Editing a nanobody against Twin-arginine translocation pathway signal

The target was the Alcaligenaceae protein annotated as Twin-arginine translocation pathway signal, or possibly one domain of it: MNTNPFLASSPTISAPSFYADRQAAAQAVRMALPLIEAAMQDKERVGESGFLYLVIMDPASSPARDQFEEAILYEYAVGDPQHWDADYAAFARGKAYLSWRTGLDSHLVQTAYPQLLQKNDSTLWGTACLDGYVVASSGAHPWYDEAFAMTVAACLKAIVKGRAQTETRGLTL

The starting binder was this nanobody, numbered sequentially along its chain: DVQLVESGGGLVQPGGSLRLSCAASESIFRYGVMAWYRQGPGEQRELVAVIQTEGETSYADSVKGRFTISRDNAKNMVYLLMSNLRPEDTAVYYCNRLFGEPWGQGTQVTVSS

Predicted starting complex, target first:
Amino acid sequence: MNTNPFLASSPTISAPSFYADRQAAAQAVRMALPLIEAAMQDKERVGESGFLYLVIMDPASSPARDQFEEAILYEYAVGDPQHWDADYAAFARGKAYLSWRTGLDSHLVQTAYPQLLQKNDSTLWGTACLDGYVVASSGAHPWYDEAFAMTVAACLKAIVKGRAQTETRGLTL
Amino acid sequence: DVQLVESGGGLVQPGGSLRLSCAASESIFRYGVMAWYRQGPGEQRELVAVIQTEGETSYADSVKGRFTISRDNAKNMVYLLMSNLRPEDTAVYYCNRLFGEPWGQGTQVTVSS
């Protein structure tokens, strides 16, 4: 079968980020992976699973205008998914939604802003909100998930800033 | 608004080959991590193969060396090339994002002499 009947459908996000595209997110993950993979070798300190799932939200997306699933920019699995003992993707997506909706790290929502929690919200830690970037990680101890999420967010921020600084631009993009 | 369609299944003799196809909407492909699963008679659905956006793959031990997952990101298509098929590969094969829902109808593969 060489045709895809769904290909004519357009993305539903109203105004995606100009510089933070899927390629930038993939590059951010690639930059962060050596640190993440090296850290994950210390299972006692970092987490016993040996797996990690990353979710990156489009930084121009908004819960006021966009649906969560359409606002996911990129996902990545570390470790062999064949050996997963839990649904790390579902956990990471749940955390991402909470932080994307609130603009706050999931740990901060859980411990300091419980009034923002709604029915069916994730109760897990493991996100980073950095200057409008939202990244979630699941599979390690919650404080290492936070560190890995922040690392990816920082890498993505650097890539995006670099693209903007090196581009010759007119009065509009 | 998740939609996908599996195809390419059929009846094949042991040692034969089939190529399964999965057409997915942009919303499924947006996640970047895609997979094939299968469910044999009376069995639970099991993960068979995974492919990430950049092409990195992994396989269940039972199919390593015989199955190849691939993707065409321009067409939002995922494929499973199955070679040297065995009777135990008989199952309904499903495509989805990794641990995604909902499921399509799947495509039946039957390996019988």
């Amino acid at each position: 079968m060489n045709t895809n009947p769904f290909l004519a459908s357009s993305p539903t996000i109203s105004a995606p980020s100009f510089y933070a595209d899927r390629q930038a997110a993939a590059q951010a993950v690639r930059m962060a992976l050596p640190l993440i993979e090296a850290a994950m070798q210390d299972k006692e300190r970092v987490g016993e699973s040996g797996f990690l799932y990353l979710v990156i939200m489009d930084p121009a997306s908004s819960p006021a205008r966009d649906q969560f699933e359409e606002a996911i920019l990129y996902e990545y699995a570390v470790g062999d998914p064949q050996h997963w003992d839990a649904d790390y993707a579902a956990f990471a997506r749940g955390k991402a939604y909470l932080s994307w909706r609130t603009g706050l790290d999931s740990h901060l929502v859980q411990t300091a802003y419980p009034q923002l929690l709604q029915k069916n919200d994730s109760t897990l830690w493991g996100t980073a909100c950095l200057d409008g970037y939202v990244v979630a990680s699941s599979g390690a101890h919650p404080w290492y998930d936070e560190a890995f999420a922040m690392t990816v967010a920082a890498c993505l921020k650097a890539i995006v800033k670099g693209r903007a600084q090196t581009e010759t631009r007119g009065l509009t993009l | 608004d998740v939609q996908l369609v599996e195809s390419g299944g059929g009846l094949v003799q042991p040692g034969g080959s089939l190529r399964l196809s999965c057409a997915a909407s942009e919303s499924i492909f947006r996640y970047g991590v895609m997979a094939w699963y299968r469910q044999g008679p009376g069995e639970q659905r099991e993960l068979v193969a995974v492919i990430q956006t950049e092409g990195e793959t992994s396989y269940a031990d039972s199919v390593k060396g015989r199955f190849t997952i691939s993707r065409d990101n321009a067409k939002n298509m995922v494929y499973l090339l199955m070679s040297n098929l065995r009777p135990e590969d008989t199952a309904v094969y499903y495509c989805n994002r990794l641990f995604g829902e909902p499921w399509g109808q799947g495509t039946q593969v039957t390996v019988s002499s």

All structures here were modeled, and the binding outcomes are predictions drawn from them, not measurements.

The first variant made the edit F99->G in the binder's CDR3, where the phenylalanine had rested against target W84 and D87. The edit was predicted to help binding, and this variant became the baseline. The glycine backbone formed a hydrogen bond to target R93, and binder Y31 also settled against that arginine. Removing the ring may have let the loop sit more comfortably.

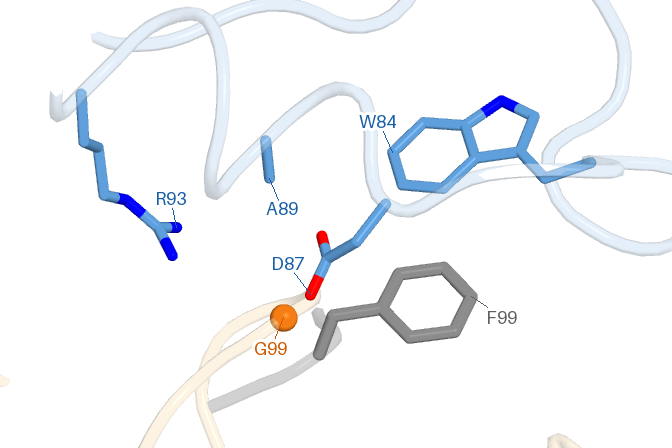
F99->G is shown with the old side chain in gray, the new residue in orange, and target W84, D87, A89 and R93 in blue. Here and below, any dashes link polar atoms that lie close in one sampled model; a bond that most other predictions lack is treated as absent in the text.

In CDR2, T53->A shortened a threonine that lay against target Y74. With this edit, the binder was expected to grip the target about as well as the baseline, which stayed unchanged. Alanine still reached Y74, so the threonine hydroxyl seemed dispensable.

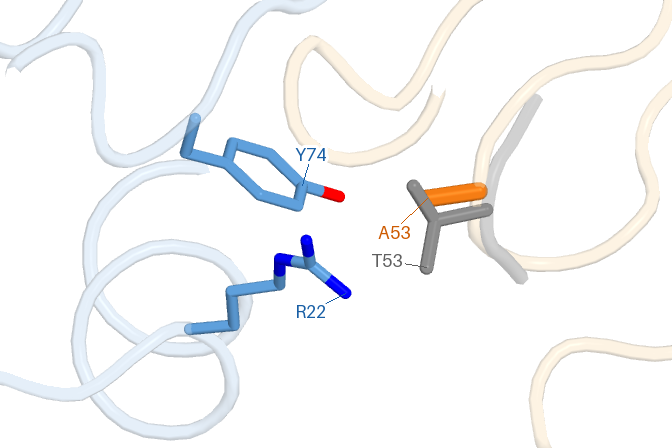
T53->A is shown beside target R22 and Y74.

The next variant paired V33->S with G99->N. The CDR1 valine had contacted target Y53, E75 and Y76, while the glycine had bonded to target R93. Together, the edits strongly disfavored predicted binding and were dropped. Serine only grazed target E75 and A77, whereas asparagine hydrogen-bonded to target D87. Lost packing against the two tyrosines was a plausible cause, though neither edit was tested alone.

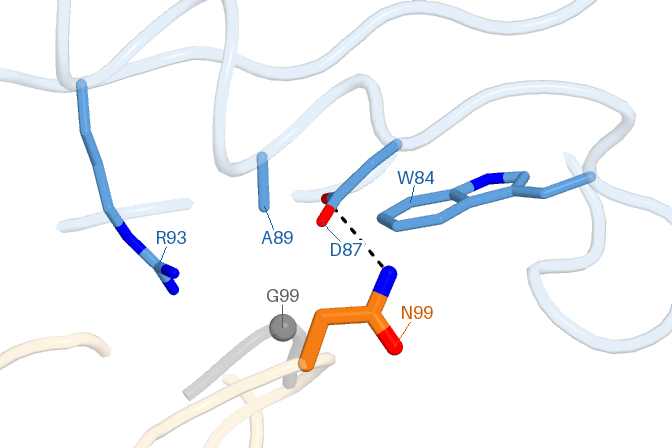
G99->N is shown with target W84, D87, A89 and R93.

Q52->M replaced a CDR2 glutamine that lay against target Y76 and A77 and hydrogen-bonded to the A77 backbone. Modeling suggested that the binder lost a great deal of affinity, so glutamine stayed. Methionine kept only the packing against A77, and binder V33 lost touch with target Y53. The two side chains are similar in size, which pointed to the amide and its hydrogen bond as the important feature.

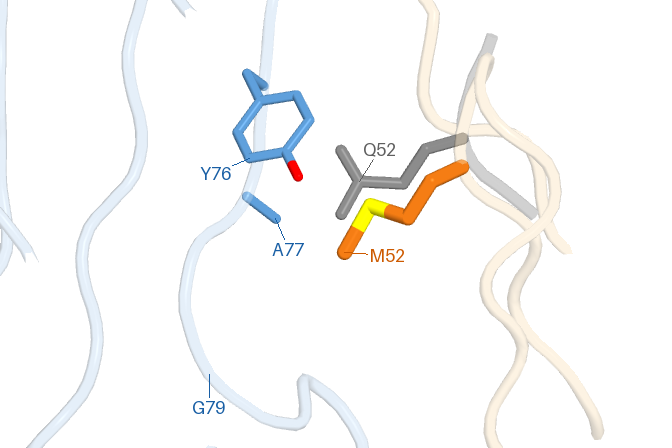
Q52->M is shown near target Y76, A77 and G79.

R97->D reversed a charge in CDR3, where the arginine had formed a salt bridge with target E69 while sitting near the positive target R93. Carrying this edit, the binder formed a weaker predicted interaction than the baseline, and arginine was retained. Aspartate bridged to R93 but lay near the negative target E75, and binder V33, Q52 and T53 each lost some packing. The reversal apparently traded one repulsion for another while unsettling other contacts.

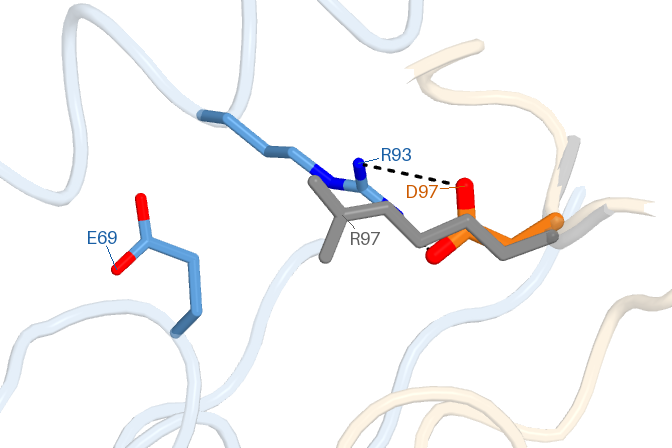
R97->D is shown with target E69 and R93.

Next door, L98->W enlarged a leucine that nestled against target P81 and W84 and bonded through its backbone to target R93. When binding was computed, the edit hurt it badly and was discarded. Tryptophan kept those contacts and added target Y53 and A89, but binder G99 lost its hydrogen bond to R93. The bulky ring may have displaced the loop at a cost the extra packing could not repay.

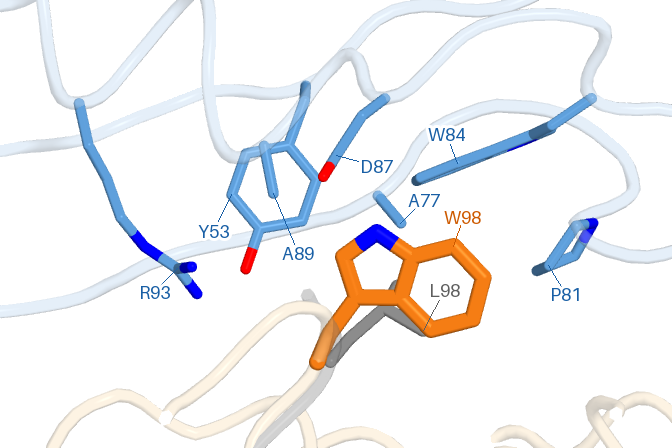
L98->W is shown among target Y53, P81, W84, A89 and R93.

Two CDR1 edits came together in F29->N and V33->H. The phenylalanine had only brushed target R22, and the valine had sat against target Y53, E75 and Y76. With both edits, the binder was predicted to grip far worse, and neither was kept. Asparagine hydrogen-bonded to R22 and histidine to the backbone of target A77, but the packing against Y53 and E75 disappeared, as did binder Y31's contacts with target E69. Suspicion again fell on losing the valine, although the pairing left the blame uncertain.

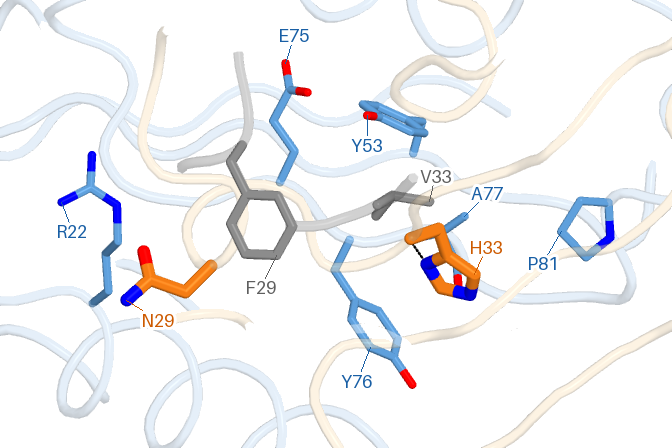
V33->H and F29->N are shown with target R22, Y53, E75, Y76 and A77.

Another variant combined R30->N in CDR1 with Y59->S in CDR2. The arginine had hydrogen-bonded to the backbone of target P11 and E70, while the tyrosine scarcely reached target Q82. The pair had a roughly neutral influence on modeled binding, leaving the baseline in place. Asparagine made only glancing contact with target R22, and serine remained peripheral. The arginine's hydrogen bonds therefore seemed not to be essential.

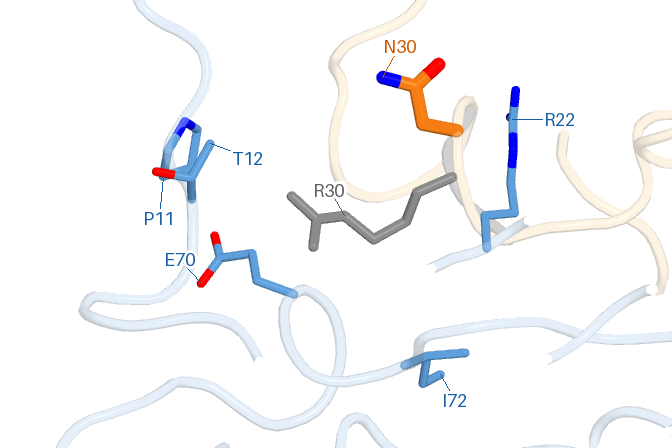
The binder's R30->N is shown near target P11, R22 and E70.

E54->Y changed a CDR2 glutamate that skimmed target A26 and Y74. Modeling suggested that the binder roughly retained its affinity, and the edit was not carried forward. Tyrosine packed against both residues, but binder Y31 lost its hydrogen bond to the backbone of target E69. Either these changes offset each other or the added packing counted for little.

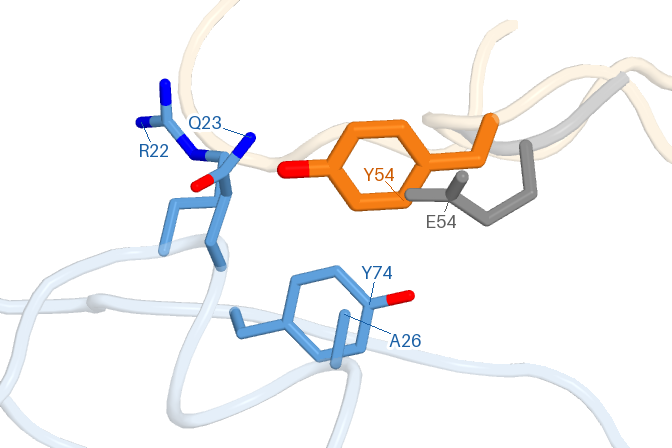
E54->Y is shown beside target R22, Q23, A26 and Y74.

Y31->G removed a CDR1 side chain that touched target E69, I72, E75 and R93 and hydrogen-bonded to the E69 backbone. The residue's main chain had also bonded to that of E75. The edit was computed to help binding and joined F99->G in the baseline. Glycine kept just the main-chain bond, while binder R97 came to rest against target R93. The contacts alone did not explain the gain, but glycine may have allowed the backbones to pair with less strain.

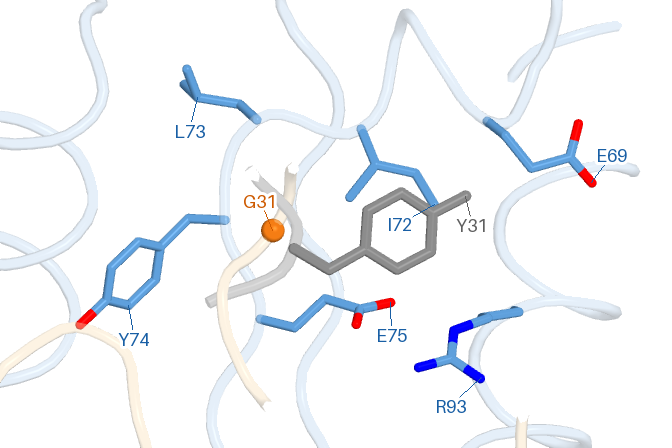
Y31->G is shown with target E69, I72, E75 and R93.

G31->F then put a ring back where glycine had offered only its backbone bond to target E75. Carrying phenylalanine, the binder formed a weaker modeled interaction than the baseline, so glycine stayed. The ring contacted target E69, I72 and E75, but the backbone bond was gone. This fitted the idea that bulk here interfered with a close approach of the main chains.

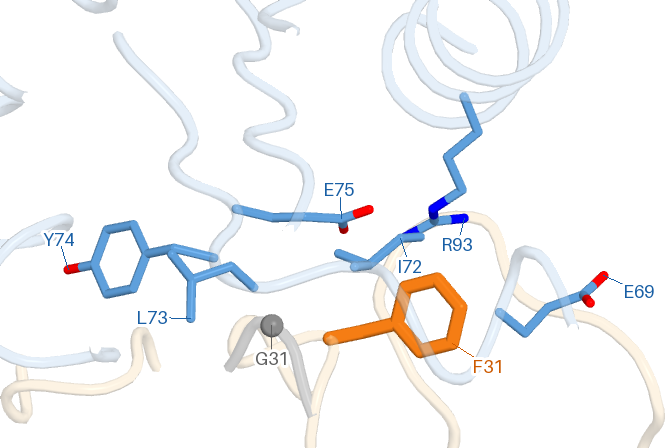
G31->F is shown against target E69, I72 and E75.

S58->G in CDR2 was tried with G100->A in CDR3. The serine had hydrogen-bonded to target D80, and the glycine had hardly met target R93. The pair was predicted to hurt binding and was set aside. The D80 bond vanished and binder framework residue L47 lost its packing against target P81 and Q82, while alanine remained marginal. A looser hold on that target loop was a likely reason, though a cost from the alanine could not be excluded.

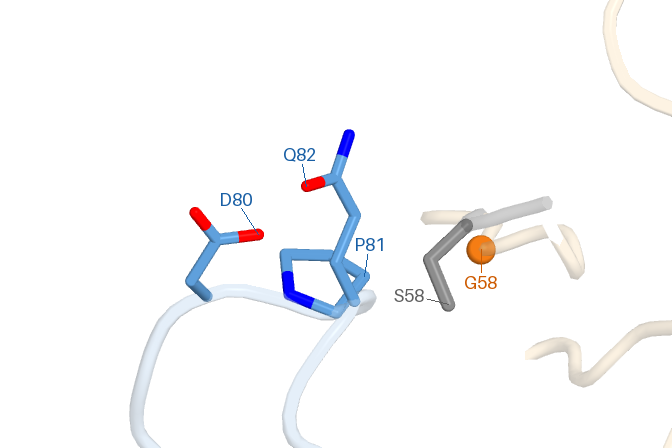
S58->G is shown beside target D80, P81 and Q82.

Back in CDR1, S27->A accompanied G31->D. The serine had lightly touched target E69 and E70, and the glycine had paired with the backbone of target E75. With these edits, the binder was expected to grip much worse, and both were dropped. Alanine leaned on E70, and aspartate preserved the backbone bond but brought a negative charge close to E75. Repulsion probably added to the cost of losing glycine, although the two edits were not separated.

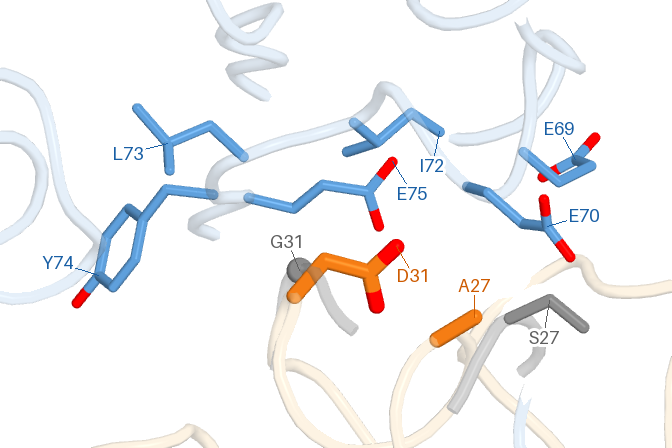
G31->D and S27->A are shown with target E69, E70, I72 and E75.

G31->V placed a small branched side chain on the residue whose backbone bonded to target E75. This edit disfavored predicted binding, and the baseline stood. Valine kept the bond and added packing against target I72 and L73, while binder R30 lost its bond to the backbone of target E70. Since tyrosine, phenylalanine and valine all trailed glycine, small size or backbone freedom seemed to matter beyond the hydrogen bond itself.

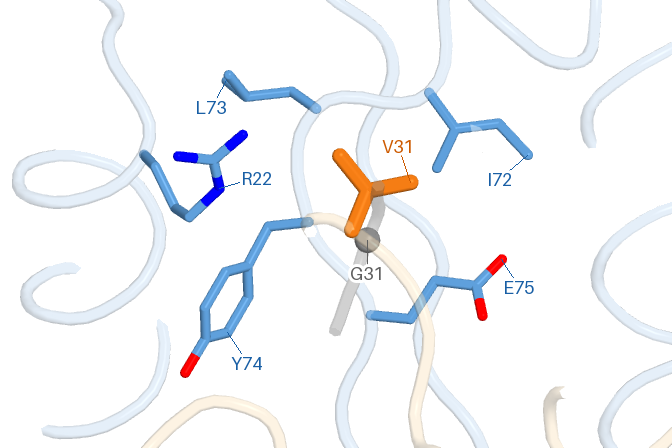
G31->V is shown near target I72, L73, Y74 and E75.

T53->A was then combined with G99->D. In the baseline, the threonine lay against target R22 and Y74, and the glycine backbone bonded to target R93. Modeling suggested that the binder gained affinity, and both edits were kept. Alanine still touched Y74. Aspartate gave up the R93 bond but packed against target D87, A89 and A90 and hydrogen-bonded to the backbone of target Y88, A89 and A90. Backbone NH groups exposed at the start of a helix suit a carboxylate, and such capping plausibly outweighed repulsion from D87. Because T53->A alone had been about neutral on an earlier baseline, aspartate was the likelier source of the gain.

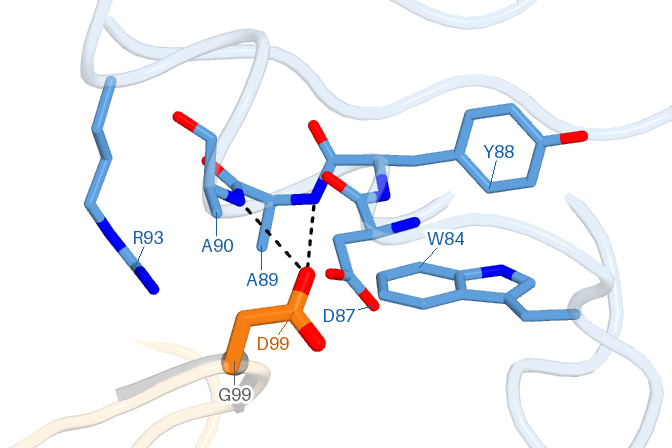
G99->D is shown with target D87, Y88, A89, A90 and R93.

The best design overall carried Y31->G, T53->A and F99->D relative to the start. Its interface was modeled with confidence, and it was predicted to bind far better than the starting nanobody: DVQLVESGGGLVQPGGSLRLSCAASESIFRGGVMAWYRQGPGEQRELVAVIQAEGETSYADSVKGRFTISRDNAKNMVYLLMSNLRPEDTAVYYCNRLDGEPWGQGTQVTVSS

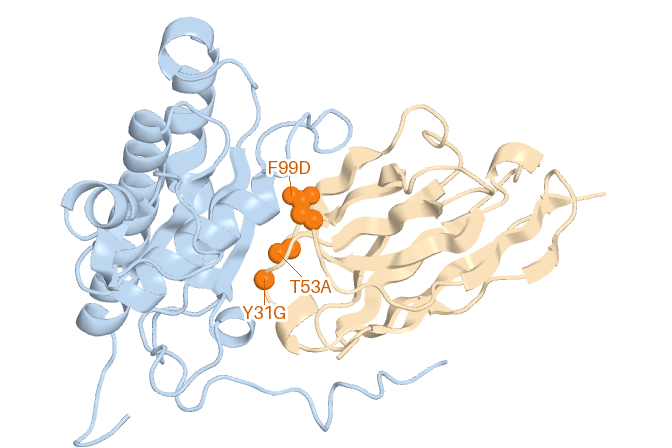
The whole final complex is shown with the target in pale blue, the binder in pale orange, and the side chains that differ from the start as orange spheres.

Against this target, the predictions favored a binder that engaged exposed backbone: glycine at binder position 31 to pair with target E75, glutamine at 52 to bond to target A77, and probably aspartate at 99 to cap the helix at target Y88 to A90. They preferred leucine to tryptophan at 98, against target P81 and W84, and arginine to aspartate at 97, opposite target E69. Paired edits suggested, less firmly, keeping valine at 33 against target Y53 and Y76 and serine at 58 for target D80. Binder positions 30, 53, 54 and 59 tolerated the changes tried, while the framework contacts with target N4, F6 and L7 went untested. The predictions argued against a side chain at 31, perhaps especially an acidic one, against losing the amide at 52, and against large rings at 98 or 99. Added packing alone was a poor guide to predicted affinity.